Scientist: The binder covers a stretch of helices and loops on an LprI family lysozyme inhibitor from Aeromonadaceae, a surface that mixes aromatic, aliphatic and charged side chains.

The target sequence is MIILGYFFASSIAMFDVKQCEKLDLTARFKCVEMLYNKSDAELNKVYKNLFSYLQNDYEGIGEPRTKYLKLAQRDWIKFRDSSCNFENPQGMGSGGEGFGVEYLTCQLEKTADRIDYLNKFNQN

The starting design, an 83-residue minibinder, is NEEIKKEIEELKKKHAEAKIKKDVVEGKIKILSTLLKEYPGYFSKEQIEEIEKAKREFLKKWSYISVYMFKIRNRIKRLEDEL

Structure prediction before any mutation:
Amino acid sequence: MIILGYFFASSIAMFDVKQCEKLDLTARFKCVEMLYNKSDAELNKVYKNLFSYLQNDYEGIGEPRTKYLKLAQRDWIKFRDSSCNFENPQGMGSGGEGFGVEYLTCQLEKTADRIDYLNKFNQN
Amino acid sequence: NEEIKKEIEELKKKHAEAKIKKDVVEGKIKILSTLLKEYPGYFSKEQIEEIEKAKREFLKKWSYISVYMFKIRNRIKRLEDEL
């Protein structure tokens, strides 16, 4: 269905590691790192835009949503990092030569998912 | 804030030290890769496998150092956000 294809072509498709898959291992790591850096910049942009929108939308009555957005993002970063450590444990001998690519791919994909999540709340 | 700035400087030092080690390992990988690519007829089948095994071990070290450095950079970013 076109609608399902459209949803699956979101941030995950833009940061798809398939564009790195034919490179040797050191080049593949650098390729995924470049994608991560782009996704981190996009996440920061999306977060700042949402923060500003919610700040400007606040009428001064009750709890500002910016308080909880900030807390949620801080907690999400901790969750992402611990989740990627759980999925890709760091000990010598625990992963093969591909450990670095796998760890960064985890970071990239979770960051892309977070971008999609935050975009749900932006009404611009 | 002085305590946060001191931690950032210590992390930058650790990152720089790791970069030196990473560059050494990367150079070894490059040498082994070049030997296999440019001089394949110089080596027996057994020697090729020994070179490939050594290359895999250096790639594991390279990968470990690279993630260590990535985590340092992320921690620095978070500390800078606290300033």

Colleague: All the structures and binding effects here are computed predictions, with no laboratory measurement behind them. Each mutation is made in the binder, and each mutant is compared with the running best, initially the starting design.

Scientist: What does serine 63 to asparagine do? The serine, in the binder's second helix, hydrogen-bonds to the backbone of target Gly100.

Colleague: Predicted binding is weaker. Asparagine bonds to the target's Glu97 backbone instead and lies against Phe99 and Gly100, while binder Val67 loses contact with Phe99. A larger side chain may crowd this spot.

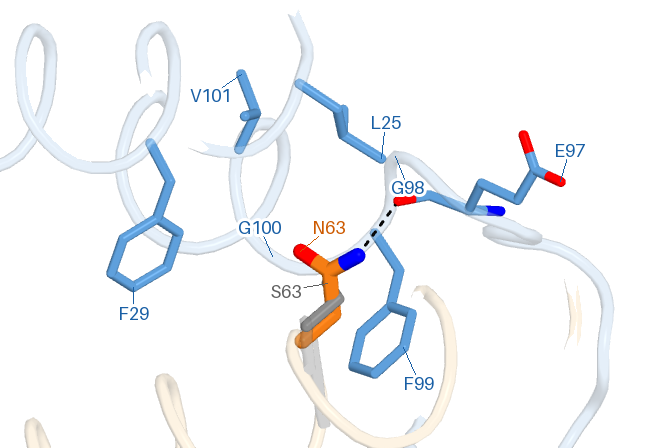
Serine 63 to asparagine near target Glu97, Phe99 and Gly100, with the old side chain gray, the new one orange and target residues blue. Only one of the repeated predictions is pictured each time, with dashes for its possible hydrogen bonds; the text goes by what most predictions agree on, which may be fewer bonds.

Scientist: Further along that helix, Arg73 forms a salt bridge with target Glu33. What about arginine 73 to histidine?

Colleague: The modelled interaction is about the same. Histidine makes no lasting target contact, so the bridge seems dispensable.

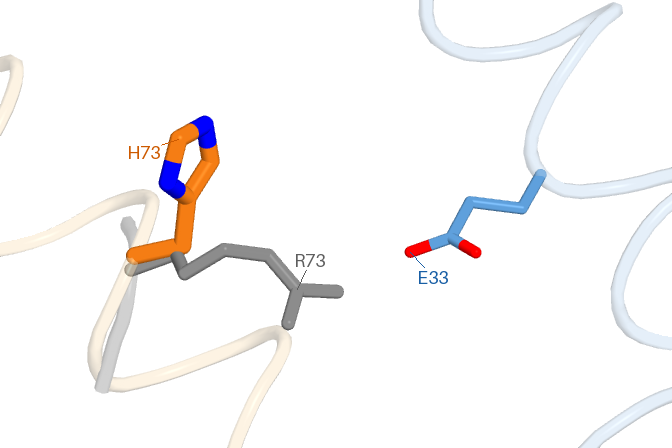
Arginine 73 to histidine beside target Glu33.

Scientist: And phenylalanine 70 to leucine? The ring sits against the target's Tyr36, Tyr103, Leu104 and Gln107.

Colleague: The modelled interaction gets much weaker. Leucine keeps the tyrosines and Leu104 but misses Gln107, and binder Leu59 picks up target Glu97. A broad, flat ring probably fills this aromatic site better than a smaller, branched chain.

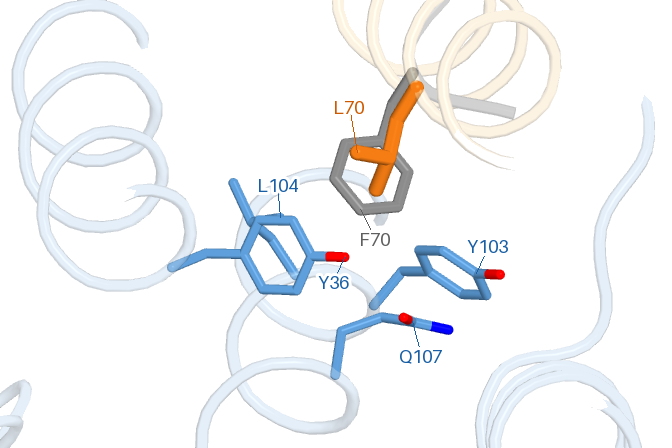
Phenylalanine 70 to leucine among target Tyr36, Tyr103, Leu104 and Gln107.

Scientist: Binder Lys60 rests on the target's loop at Gly96 and Glu97. How does lysine 60 to arginine fare?

Colleague: Predicted binding hardly moves. Arginine covers the same residues, so either long, positive side chain appears to serve.

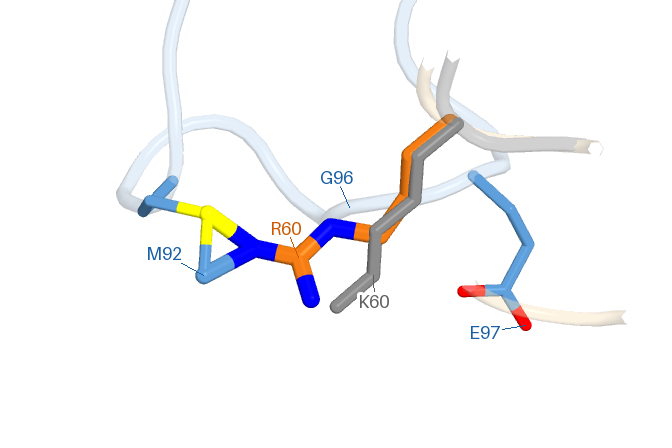
Lysine 60 to arginine near target Met92, Gly96 and Glu97.

Scientist: What happens with tryptophan 62 to threonine? The tryptophan lies against target Thr26 and Phe29.

Colleague: Predicted binding is far weaker. Threonine has no stable contact with the target, and is presumably too short to replace the wide nonpolar face that tryptophan buries.

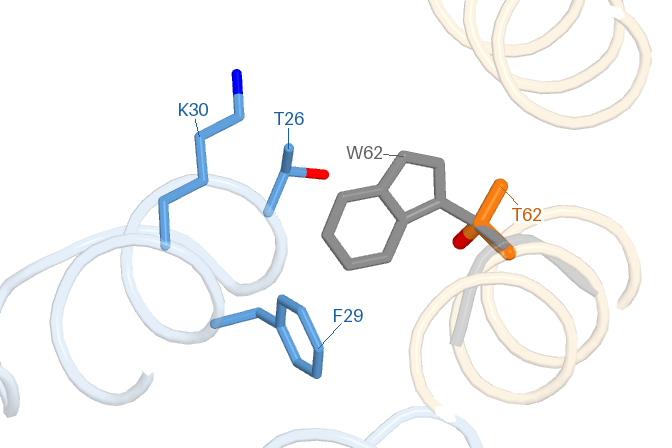
Tryptophan 62 to threonine near target Thr26, Phe29 and Lys30.

Scientist: Nearby, binder Leu59 meets target Leu25. What of leucine 59 to glutamine?

Colleague: That weakens the modelled interaction. Glutamine still reaches Leu25 and adds Glu97, and binder Ser63 gains target Phe99. Even so, a polar amide is probably a poorer partner for the greasy Leu25.

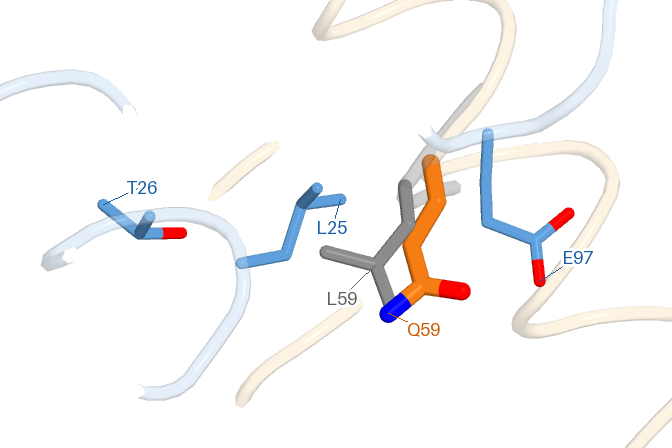
Leucine 59 to glutamine near target Leu25, Thr26 and Glu97.

Scientist: In the binder's first helix, Lys22 has no consistent target contact. What does lysine 22 to arginine give?

Colleague: Predicted binding is stronger, and this mutant becomes the running best. Arginine just grazes target Phe29, and binder Arg78 no longer sits close to the similarly charged target Arg80. Either might help, but such small shifts leave the cause uncertain.

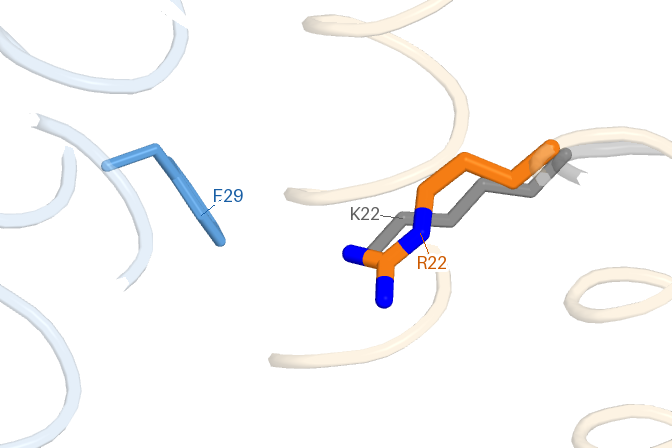
Lysine 22 to arginine beside target Phe29.

Scientist: With Arg22 in place, how about leucine 32 to alanine? That first-helix leucine doesn't engage the target.

Colleague: The modelled interaction is essentially unchanged. Alanine doesn't engage it either.

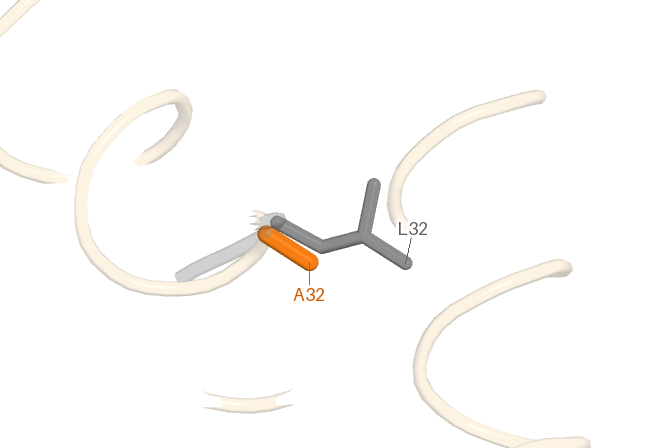
Leucine 32 to alanine, with no target residue near enough to draw.

Scientist: And glutamine 47 to glutamate, at a second-helix position clear of the target?

Colleague: Predicted binding stays level. The new negative charge is probably too distant to matter.

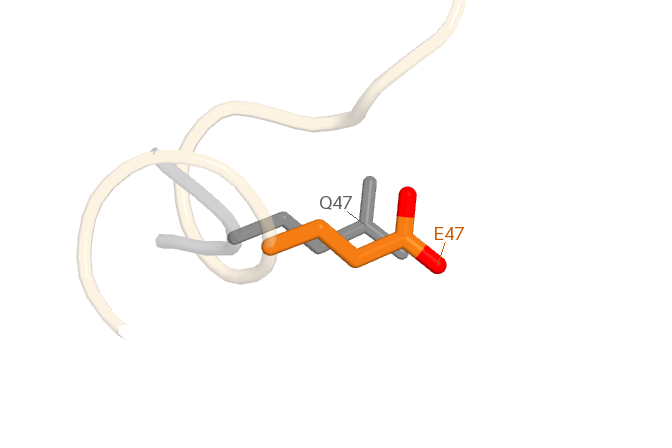
Glutamine 47 to glutamate, with no target residue within drawing range.

Scientist: Binder Arg56 leans on target Glu97. What comes of arginine 56 to lysine?

Colleague: There is little change in predicted binding. Lysine keeps the contact and the positive charge. Binder Ser63 gains target Phe99, and binder Arg78 is back near target Arg80, which casts doubt on their separation as the reason for the earlier gain.

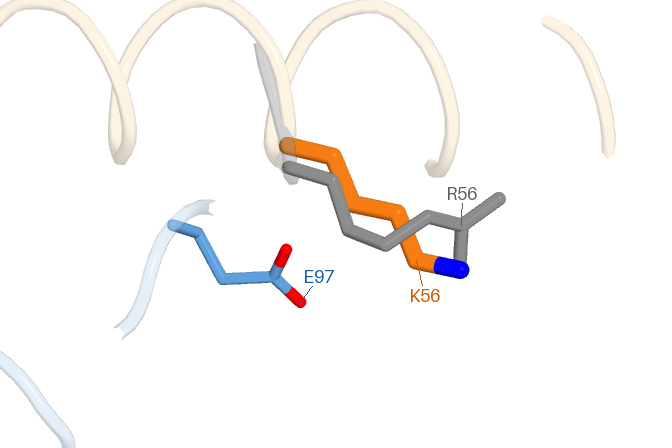
Arginine 56 to lysine beside target Glu97.

Scientist: What about tyrosine 64 to phenylalanine? The tyrosine rests against Gln90 in a target loop.

Colleague: The modelled interaction holds about steady. Phenylalanine only brushes target Gln90 and Phe99, and binder Val67 loses target Gly100. The hydroxyl seems to contribute little.

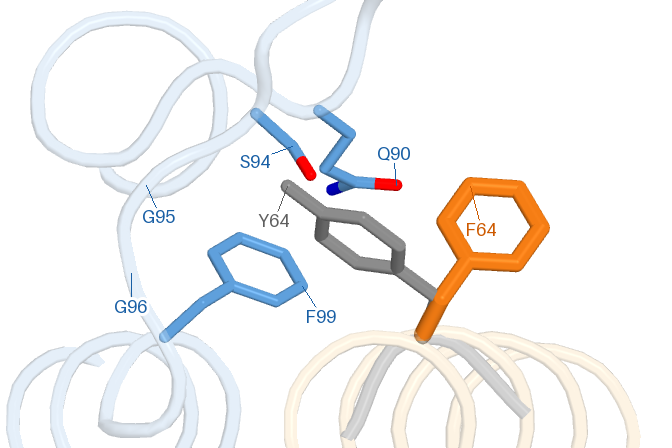
Tyrosine 64 to phenylalanine near target Gln90, Gly96 and Phe99.

Scientist: Binder Lys77 makes a salt bridge to target Asp40. How does lysine 77 to serine turn out?

Colleague: Predicted binding is much the same, although serine loses the bridge and finds no other partner. Charge pairs exposed to water often add little, which may apply here.

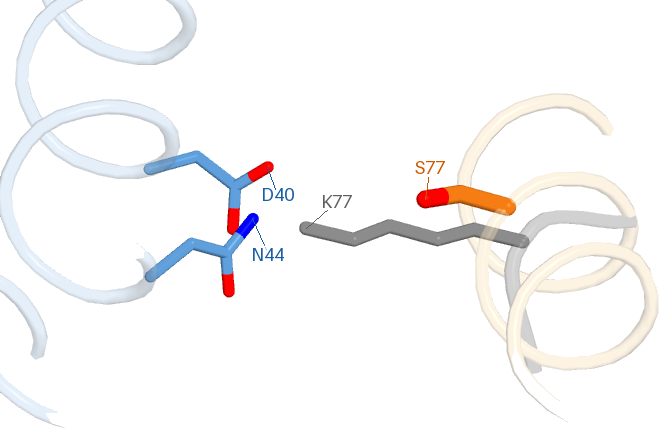
Lysine 77 to serine near target Asp40 and Asn44.

Scientist: And lysine 61 to isoleucine? This second-helix lysine has no settled contact with the target.

Colleague: The modelled interaction gets stronger, so Ile61 joins Arg22 in the running best. Isoleucine nestles against Met92 in a target loop, and that hydrophobic pairing likely explains the gain. Binder Ser63 also picks up target Phe99, but it does so in mutants that bring no benefit too.

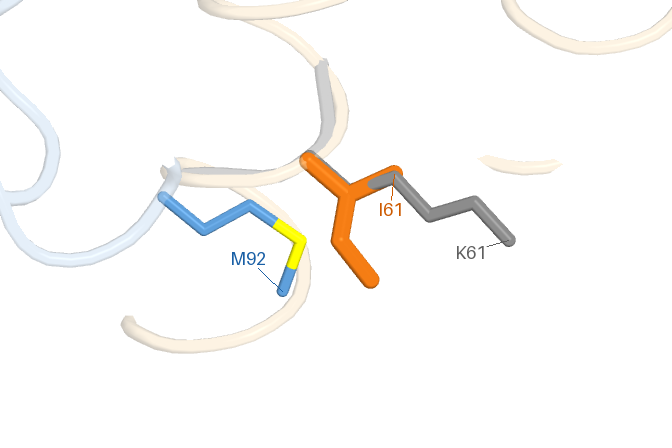
Lysine 61 to isoleucine beside target Met92.

Scientist: On that background, what does isoleucine 20 to lysine do? The isoleucine is in the first helix, away from the target.

Colleague: It leaves predicted binding about where it is. Lysine also stays out of the interface.

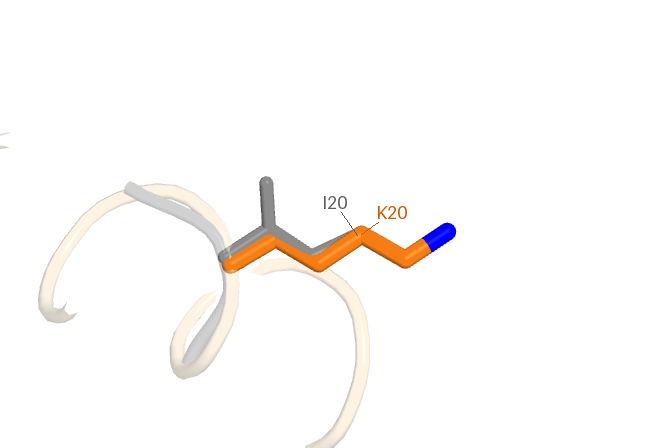
Isoleucine 20 to lysine, with no target residue close enough to show.

Scientist: Binder Asn74 lightly touches the target's Tyr36, Arg80 and Gln107. What about asparagine 74 to glutamine?

Colleague: The modelled interaction is about as strong as before. The longer side chain hydrogen-bonds to Tyr36 and Gln107, but those bonds may merely replace ones to water. Asn74 stays.

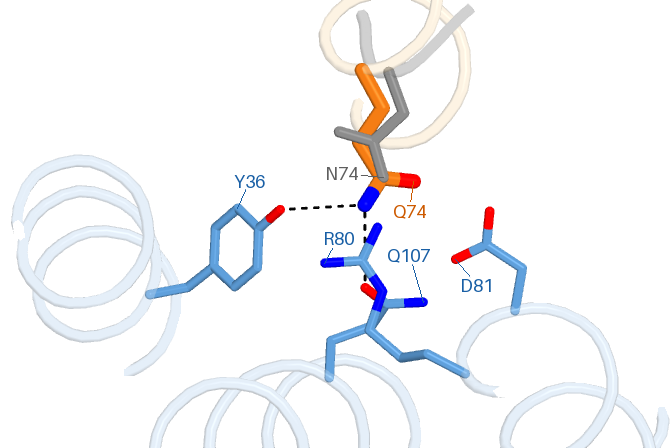
Asparagine 74 to glutamine near target Tyr36, Arg80, Asp81 and Gln107.

Scientist: And isoleucine 51 to valine, where the second helix makes no regular target contact?

Colleague: No real difference appears in predicted binding. Valine is a similar, slightly smaller residue and likewise sits outside the interface.

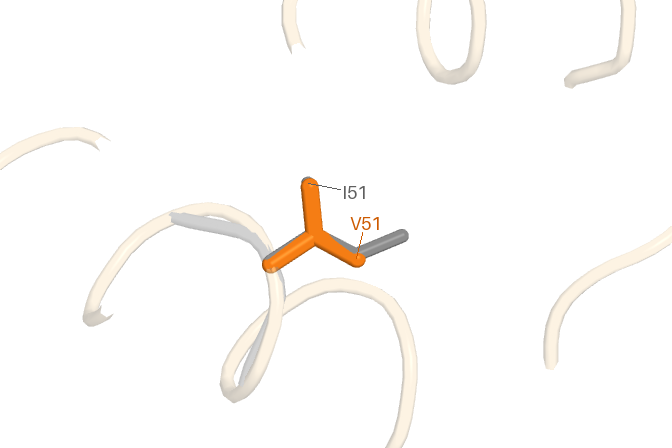
Isoleucine 51 to valine, with no target residue near enough to draw.

Scientist: In the running best, Ser63 hydrogen-bonds to the target's Glu97 backbone and touches Phe99. What happens with serine 63 to tyrosine?

Colleague: The modelled interaction gets weaker. Tyrosine bonds to the target's Leu25 and Glu97 backbones and presses against Phe29, Glu97, Phe99 and Val101. Binder Trp62 gains target Lys30, and binder Tyr64 engages target Gln90. However, binder Leu59 and Lys60 both lose target Glu97, and Lys60 loses Gly96 too. As with asparagine, extra bulk seems to disturb the neighbours' fit.

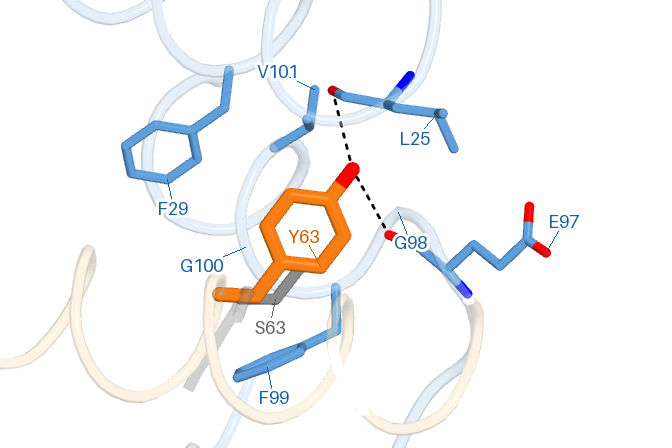
Serine 63 to tyrosine among target Leu25, Phe29, Glu97, Phe99 and Val101.

Scientist: What of glutamate 38 to aspartate? The glutamate, in the first helix, has no target partner.

Colleague: Predicted binding is effectively unchanged. Aspartate keeps the charge and has no partner either.

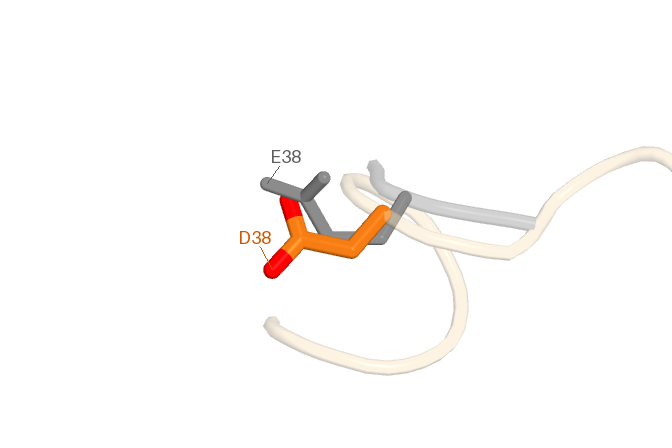
Glutamate 38 to aspartate, with no target residue within drawing range.

Scientist: Which design comes out best overall?

Colleague: The one carrying lysine 22 to arginine and lysine 61 to isoleucine. Its predicted binding is much stronger than the starting design's, and its interface is modelled with confidence.

Its sequence is NEEIKKEIEELKKKHAEAKIKRDVVEGKIKILSTLLKEYPGYFSKEQIEEIEKAKREFLKIWSYISVYMFKIRNRIKRLEDEL

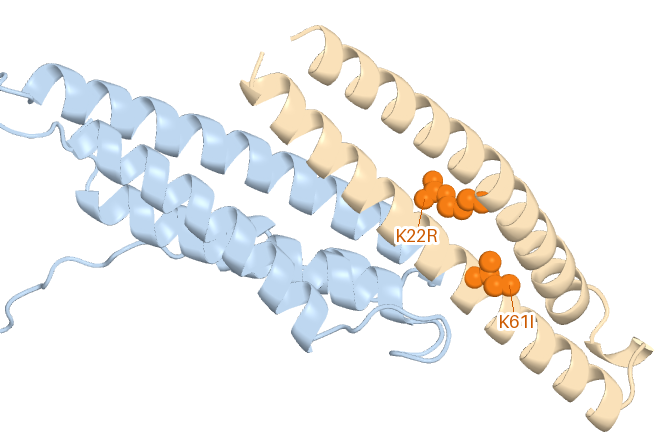
The whole final complex, with the target pale blue, the binder pale orange and the side chains that differ from the start as orange spheres.

Scientist: So what does this target want from a binder?

Colleague: The predictions favor a helix with well-fitted hydrophobic side chains. Large aromatics matter most: Trp62 against target Thr26 and Phe29, and Phe70 against target Tyr36, Tyr103, Leu104 and Gln107. They also favor nonpolar residues at binder positions 59 and 61, facing target Leu25 and Met92, a small serine at 63, and arginine over lysine at 22, for less certain reasons.

Lysine or arginine serves at binder positions 56 and 60, beside target Glu97. The salt bridges from Arg73 and Lys77 each look expendable, and the changes away from the interface make little difference. The other contacts, from binder Glu26, Ser66, Val67, Lys71 and Arg78, remain untested by mutation.

The predictions argue against shrinking either large aromatic, making position 59 polar or enlarging position 63, even when the replacement adds contacts.